# Side-chain substitutions in a minibinder against antitoxin HicB

The starting design was a 67-residue helical minibinder that lay with its first and third helices against the antitoxin HicB from Actinomycetes. All structures and binding outcomes described here were predicted computationally, and none was measured.

Target sequence: MTTINVTASRWSGGWELEISPTDHTQVRHLSNARQQVIDYLDTMYDDVDHTGWTINIIPDIGELAESLTQARAATEAAAKAQEQAAAQTRATVRSLLDAGYTQADTAALMGVSRARISQLAKA

Starting binder sequence: SSAEEFLRARLEEMTPMLEAYGDERLWAIRDEAFRLLQSGDPANNARIRELYVEFMAEARRLRRAAQ

Co-folded model of the target and the binder:
Amino acid sequence: MTTINVTASRWSGGWELEISPTDHTQVRHLSNARQQVIDYLDTMYDDVDHTGWTINIIPDIGELAESLTQARAATEAAAKAQEQAAAQTRATVRSLLDAGYTQADTAALMGVSRARISQLAKA
Amino acid sequence: SSAEEFLRARLEEMTPMLEAYGDERLWAIRDEAFRLLQSGDPANNARIRELYVEFMAEARRLRRAAQ
């Protein structure tokens, strides 16, 4: 498994991508950077299979890098917390129904509509 | 796709950099690379790759000098 780190530097026409001291390419939009690196490598090193390589694009944004990292970490943590809460909710509803509580009483216990309990029970 | 198609795609990407800060040297590199590509001879592919590397290195130096 090959992993490479590619530095992306902003310029007026887009982003310069440094793959190594001797391998550079560029994109207009950062979202295309990973595919551009693969296309570059397939062009320049056609005797190597680059399928399955992990390409990490690291934008060089100076002092904003720490702020970006913190914002992305916070967003990721919130998404995981939401997923965990949703999983806990489904499991608790299932347990209450298995214990014999009605959907109406389960809805009251969970603080949600009976229609919501019916949706969660289908899972 | 073929090596020729991949090389052509790389060379066509030079245009925005040439328009932004192309000088006599960058245009010369671009012209030679396309001449070799248009020959259709796979023996030239290694040289075309070298010219692309030289182009990107020179474009990077010019970009940094313009800051």

Binder helix 1 ran from a helical patch on the target, around Tyr40 and Thr43, to Trp11 in a target loop. Helix 3 spanned the target's Met44 and Asp46 at one end and its strand residues Glu16 and His24 at the other. Each round modified the best design so far and was compared with it. Substitutions always refer to the binder.

## Round 1: E13Q+Y21N

In helix 1, Glu13 hydrogen-bonded to target Gln36 and, through a backbone contact, Gln26, while Tyr21 rested against target Trp11. The sequence containing E13Q+Y21N was predicted to bind much more loosely and was dropped. It could not be placed reliably on the target. A negative charge and an aromatic ring were removed together, so either could have been responsible.

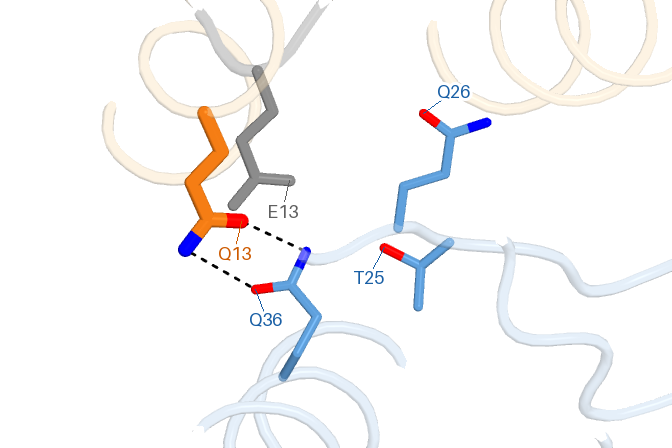
E13Q near target Thr25, Gln26 and Gln36, with the old side chain gray, the new one orange and target residues blue. In every panel, a dashed line is a polar contact in that particular model; the text goes by what most predictions agree on, which may be fewer bonds.

## Round 2: M17Y

Met17, in helix 1, lay against target Trp11 and Gln26. The computed reading of M17Y was no real difference in affinity, so the starting design stayed. Tyrosine touched the same residues, suggesting room for a ring. Binder Glu13 and Met56 gained contacts with target Thr25, while binder Ala20 lost touch with Trp11.

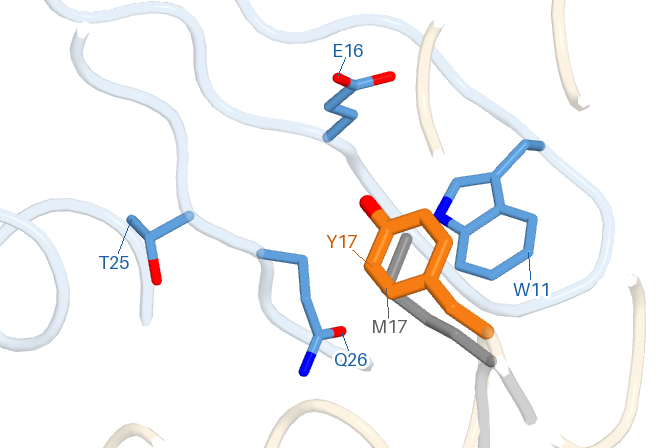
M17Y beside target Trp11, Glu16, Thr25 and Gln26.

## Round 3: R10K

Binder Arg10, in helix 1, leaned on target Tyr40 and Thr43 and hydrogen-bonded to the latter. The predicted effect of R10K on affinity was strongly detrimental, and it was rejected. No dependable binding mode emerged. Lysine keeps the positive charge, so the site probably needed arginine's reach and its flat guanidinium group, which donates hydrogen bonds in several directions.

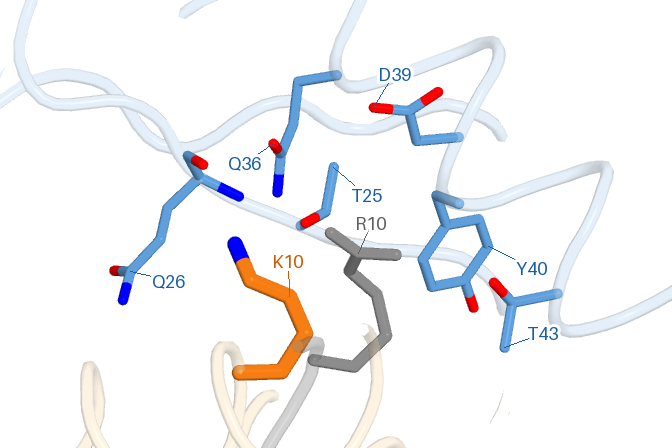
R10K near target Gln36, Asp39, Tyr40 and Thr43.

## Round 4: R49G

Arg49, in helix 3, hydrogen-bonded to the backbone of target Thr43, lay along Met44 and formed a salt bridge with Asp46. R49G was a large predicted loss for binding and was discarded. The binder's position became uncertain. Glycine offers no side chain for any of these interactions and also tends to destabilize helices.

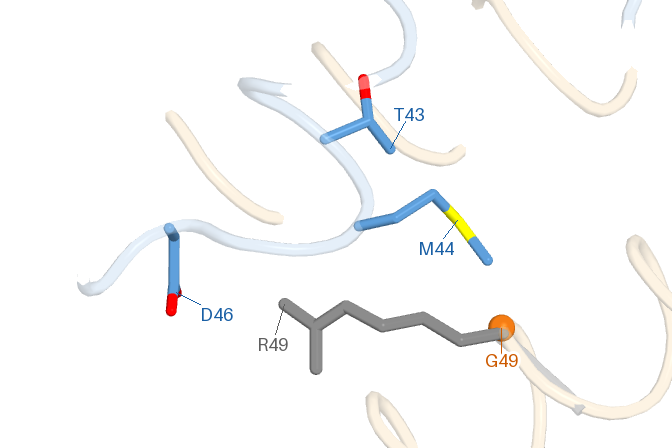
R49G, overlaid on the earlier pose, with target Thr43, Met44 and Asp46.

## Round 5: F6S+R49T

Phe6, in helix 1, covered target Asp42 and Thr43, and Arg49 engaged target Thr43, Met44 and Asp46. Swapping in F6S+R49T was expected to leave a far weaker binder, so neither was kept. The modelled complex was unreliable. Both replacements are short and probably left this end of the interface underfilled, although their effects could not be separated.

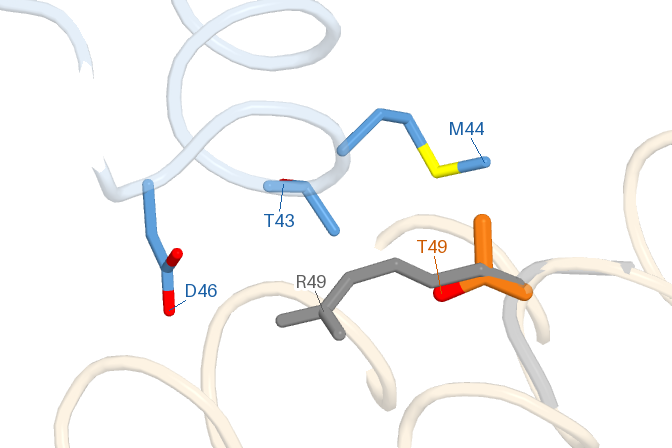
R49T, overlaid on the earlier pose, with target Thr43, Met44 and Asp46.

## Round 6: R49L

Leucine replaced Arg49, which combined packing against target Met44 with polar bonds to Thr43 and Asp46. With R49L, the binder was predicted to be much poorer than the best design so far, which stood. No convincing placement was found. Leucine suits a helix and might still touch Met44, so the missing polar bonds were the likelier problem.

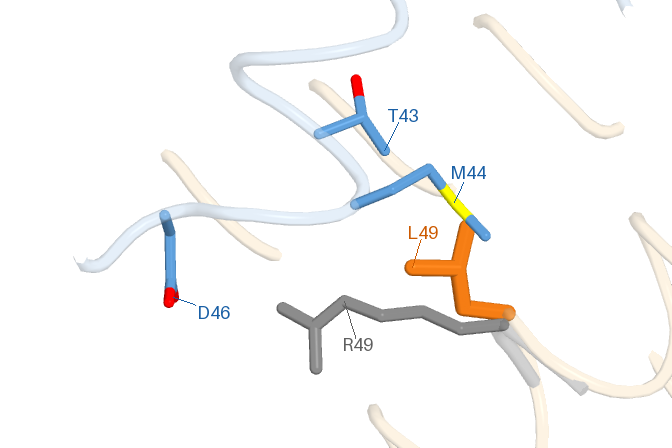
R49L, overlaid on the earlier pose, with target Thr43, Met44 and Asp46.

## Round 7: R63H

Arg63, late in helix 3, touched target Trp11 and formed a salt bridge with target Glu16. The sequence containing R63H was predicted to bind more tightly and became the best design so far.

Histidine stayed against Trp11, and binder Arg60 took over the salt bridge to Glu16. Binder Tyr21 gained a hydrogen bond to the target Ser12 backbone and Met56 reached target Thr25, while Ala20 left Trp11. A compact ring may have suited the tryptophan while freeing Glu16 for the neighboring arginine.

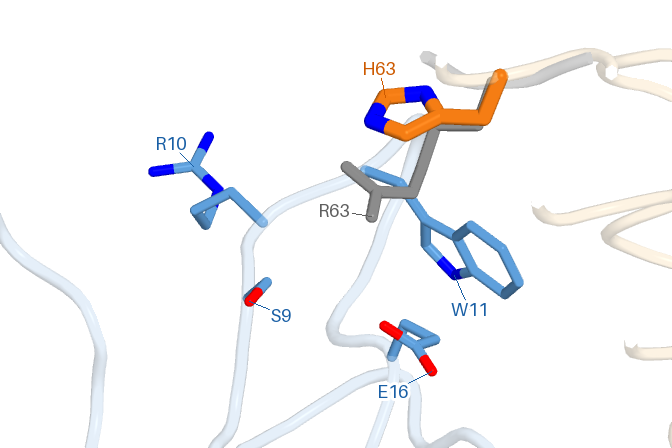
R63H near target Ser9, Arg10, Trp11 and Glu16.

## Round 8: E13I

In the R63H design, Glu13 hydrogen-bonded to target Gln36. The modelling pointed to a large loss in affinity for E13I, and glutamate was retained. The variant had no well-defined pose. Isoleucine's branched hydrocarbon side chain cannot hydrogen-bond and was probably a poor match for this polar patch.

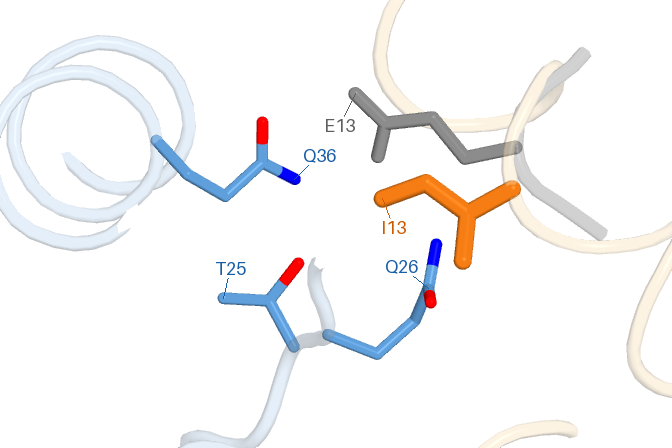
E13I, overlaid on the earlier pose, with target Thr25, Gln26 and Gln36.

## Round 9: E13D

The same Glu13, bonded to target Gln36, was shortened by one methylene group. The computed effect of E13D on affinity was beneficial, and it was carried forward with R63H.

Asp13 kept the bond to Gln36, and the backbone hydrogen bond with target Gln26 returned. Binder Pro16 and Ala20 settled against target Trp11, although the Tyr21 bond to Ser12 and the Met56 contact with Thr25 were lost. The shorter acid may have let helix 1 sit more snugly without giving up its polar partner.

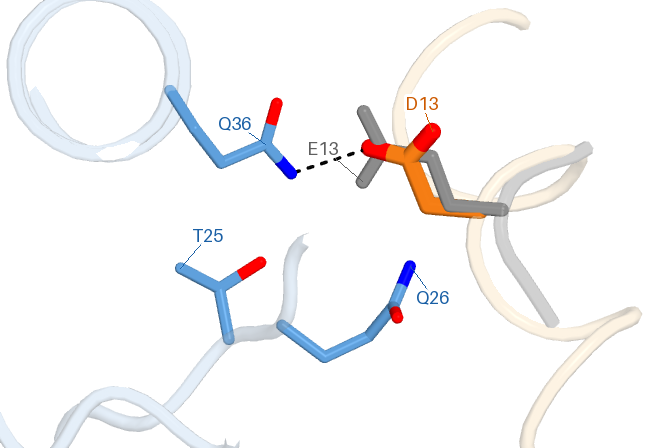
E13D beside target Thr25, Gln26 and Gln36.

## Round 10: Y52L+V53S

In helix 3, Tyr52 hydrogen-bonded to target Thr25 and nestled against Tyr40 and Met44, while Val53 only grazed target Thr22, Tyr40 and Met44. Y52L+V53S was a large computed loss for binding and was set aside. Its placement was unresolved. Losing the tyrosine seemed the likelier cause, given its closer involvement, but a contribution from V53S was not excluded.

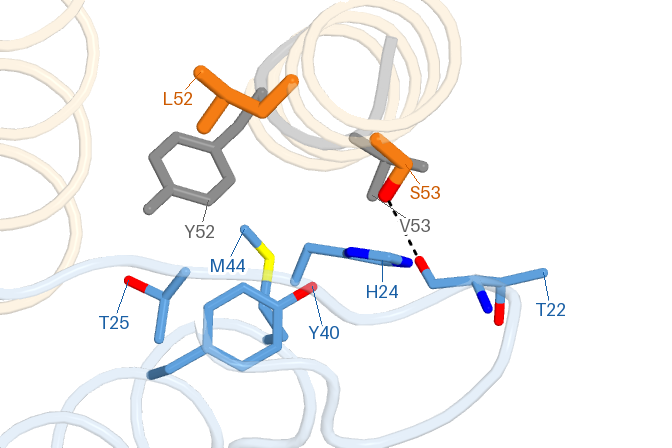
Y52L+V53S near target Thr22, His24, Thr25, Tyr40 and Met44.

## Round 11: L7H

Leu7, in helix 1, made a nonpolar contact with target Thr43. Introducing L7H was predicted to weaken the binder greatly, so leucine stayed. The prediction did not settle on a trustworthy complex. A rigid, polar imidazole may have fitted poorly here, although that modest contact hardly explained so large an effect.

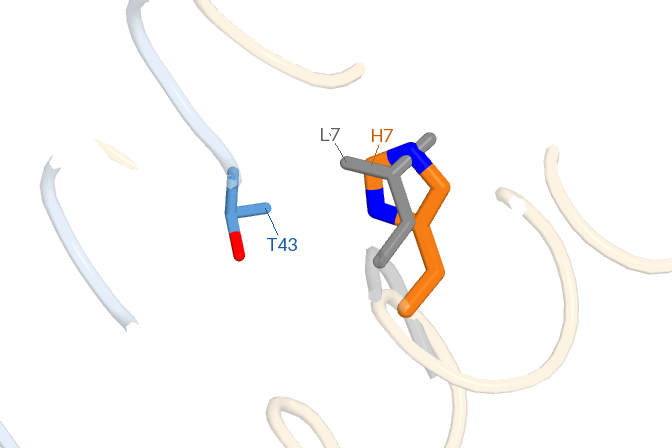
L7H, overlaid on the earlier pose, with target Thr43.

## Round 12: R49M

Arg49 still linked target Thr43, Met44 and Asp46 when it was changed to methionine. The R49M binder was predicted to fall far below the best design so far and was not adopted. Its pose was doubtful. Methionine mimics arginine's long, flexible stem without the charged tip, suggesting that length and packing alone were insufficient.

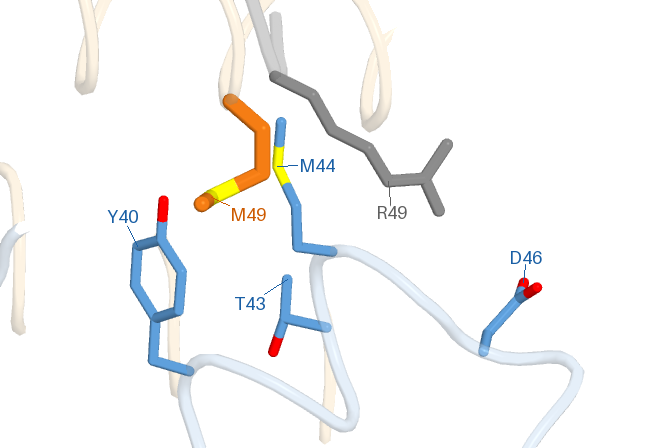
R49M near target Tyr40, Thr43, Met44 and Asp46.

## Round 13: Y52R

Tyr52, which bridged target Thr25, Tyr40 and Met44, was this time replaced alone. The sequence containing Y52R was predicted to bind far more loosely and was rejected. No credible arrangement was obtained. Arginine can donate hydrogen bonds, but like the earlier leucine it lacks the hydroxyl-bearing ring that probably matched this partly hydrophobic site.

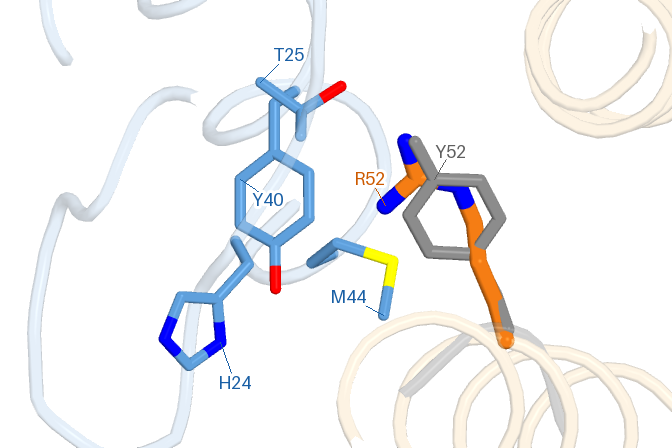
Y52R, overlaid on the earlier pose, with target His24, Thr25, Tyr40 and Met44.

## Round 14: R60N

Arg60, in helix 3, lay against target Glu16 and His24, hydrogen-bonded to His24 and formed salt bridges with Glu16 and Glu18. The calculation indicated a steep loss in affinity for R60N, and arginine remained. The binder lacked a reliable position. Asparagine, being short and neutral, could presumably neither span these strand residues nor offset their negative charge.

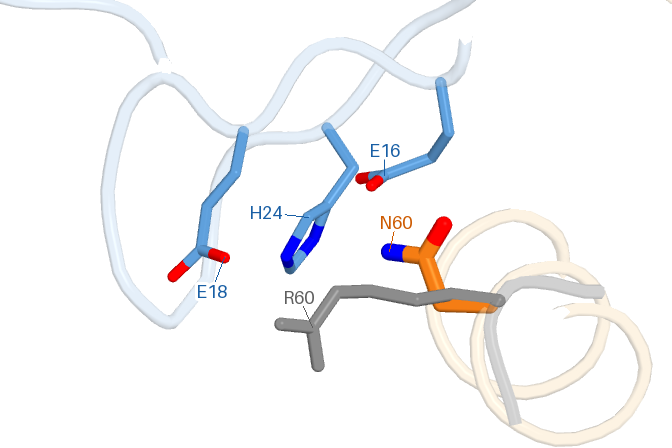
R60N, overlaid on the earlier pose, with target Glu16, Glu18 and His24.

## Round 15: R49I

Isoleucine was substituted for Arg49, the partner of target Thr43, Met44 and Asp46. The expected effect of R49I on affinity was severely detrimental, and it was discarded. The pose was again uncertain. Every replacement tried here lacked a positive charge, consistent with a need for the salt bridge and backbone hydrogen bond.

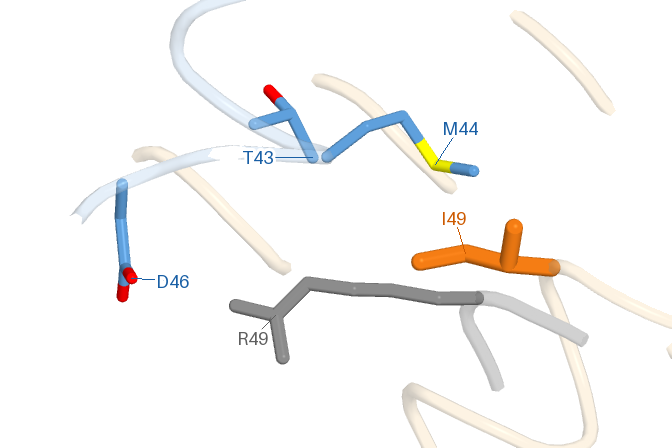
R49I near target Thr43, Met44 and Asp46.

## Round 16: D13H

Asp13 hydrogen-bonded to target Gln36 and made a backbone bond with Gln26. D13H was a major predicted loss for binding, so aspartate was kept. The complex could not be modelled with confidence. Histidine can hydrogen-bond, but it is bulkier and lacks the negative charge, so polarity alone apparently did not suffice.

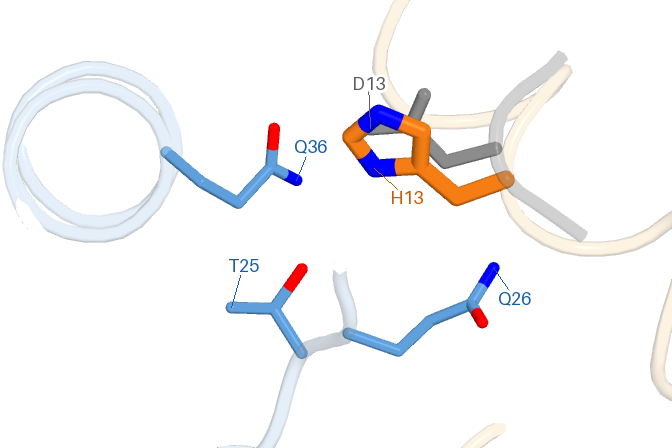
D13H near target Thr25, Gln26 and Gln36.

## Round 17: D13Y

Tyrosine next replaced Asp13 beside target Gln26 and Gln36. Swapping in D13Y was expected to give a much weaker binder, and the design was left unchanged. No clear binding mode resulted. The ring may have crowded the site, and the results at this position together suggested a preference for a carboxylate, ideally a short one.

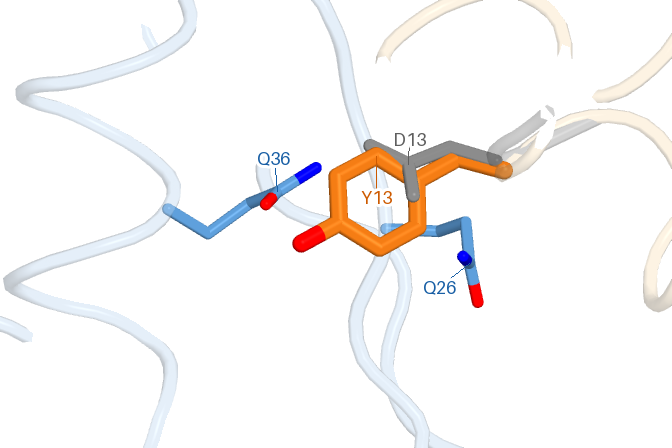
D13Y, overlaid on the earlier pose, with target Gln26 and Gln36.

## Round 18: F6R

By this stage, Phe6 in helix 1 contacted only target Thr43. With F6R, the binder was predicted to surpass the best design so far, and the substitution joined E13D and R63H. Arg6 lay along target Asp42 and Thr43 and hydrogen-bonded to the Asp42 backbone. Its stem probably preserved the packing while its tip added a bond unavailable to phenylalanine. Nearby acidic residues may also have favored the charge, although no salt bridge appeared.

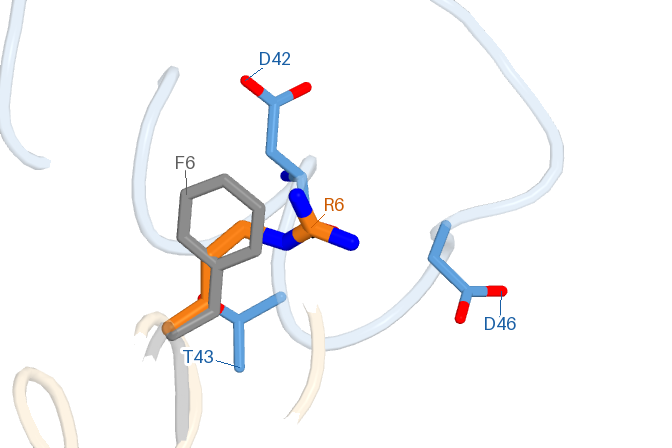
F6R beside target Asp42, Thr43 and Asp46.

## Round 19: M17Y+Y21F

In helix 1, Met17 touched target Trp11 and Gln26, and Tyr21 also touched Trp11. The sequence containing M17Y+Y21F was predicted to bind more tightly, and both substitutions were kept.

The new rings retained those partners, while binder Asp13 exchanged its backbone bond with Gln26 for a hydrogen bond to target Thr25. The aromatic pair may have enclosed Trp11 better. M17Y alone had made no predicted difference, but in a different background, so neither substitution could be credited individually.

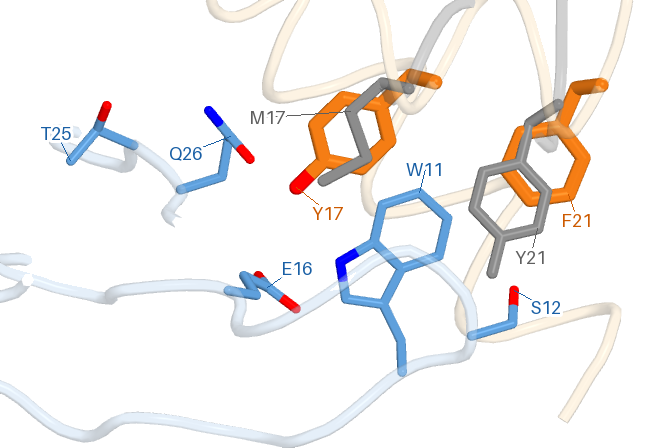
M17Y+Y21F near target Trp11, Ser12, Glu16, Thr25 and Gln26.

## The final design

The best design overall carried F6R+E13D+M17Y+Y21F+R63H. It had a confidently modelled interface and was predicted to bind far better than the starting design.

Final binder sequence: SSAEERLRARLEDMTPYLEAFGDERLWAIRDEAFRLLQSGDPANNARIRELYVEFMAEARRLHRAAQ

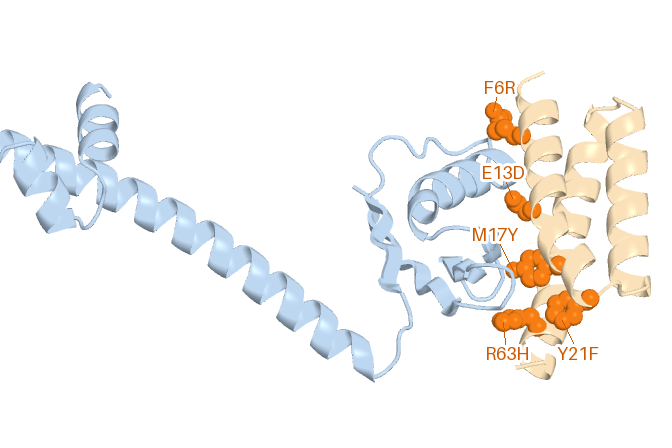
The final complex, with the target pale blue, the binder pale orange and side chains differing from the start as orange spheres.

## What the predictions favored against HicB

Around target Thr43, the predictions favored arginine at binder positions 6, 10 and 49, with a nonpolar leucine at 7. Arg6 and Arg49 bonded to the target backbone, Arg49 also paired with Asp46, and Arg10 bonded to Gln36 and Thr43. In the center, they favored a short acid at 13, facing target Thr25 and Gln36, and tyrosine at 52, between target Thr25 and Tyr40.

At the far end, target Glu16, Glu18 and His24 were matched by binder Arg60, supported by Arg64 at Glu16 and Met56 at His24. Target Trp11 suited rings and small nonpolar groups, supplied by binder Pro16, Tyr17, Ala20, Phe21 and His63.

The changes to avoid, by these predictions, were uncharged residues at 13, 49 or 60, lysine at 10, histidine at 7 and loss of the tyrosine at 52.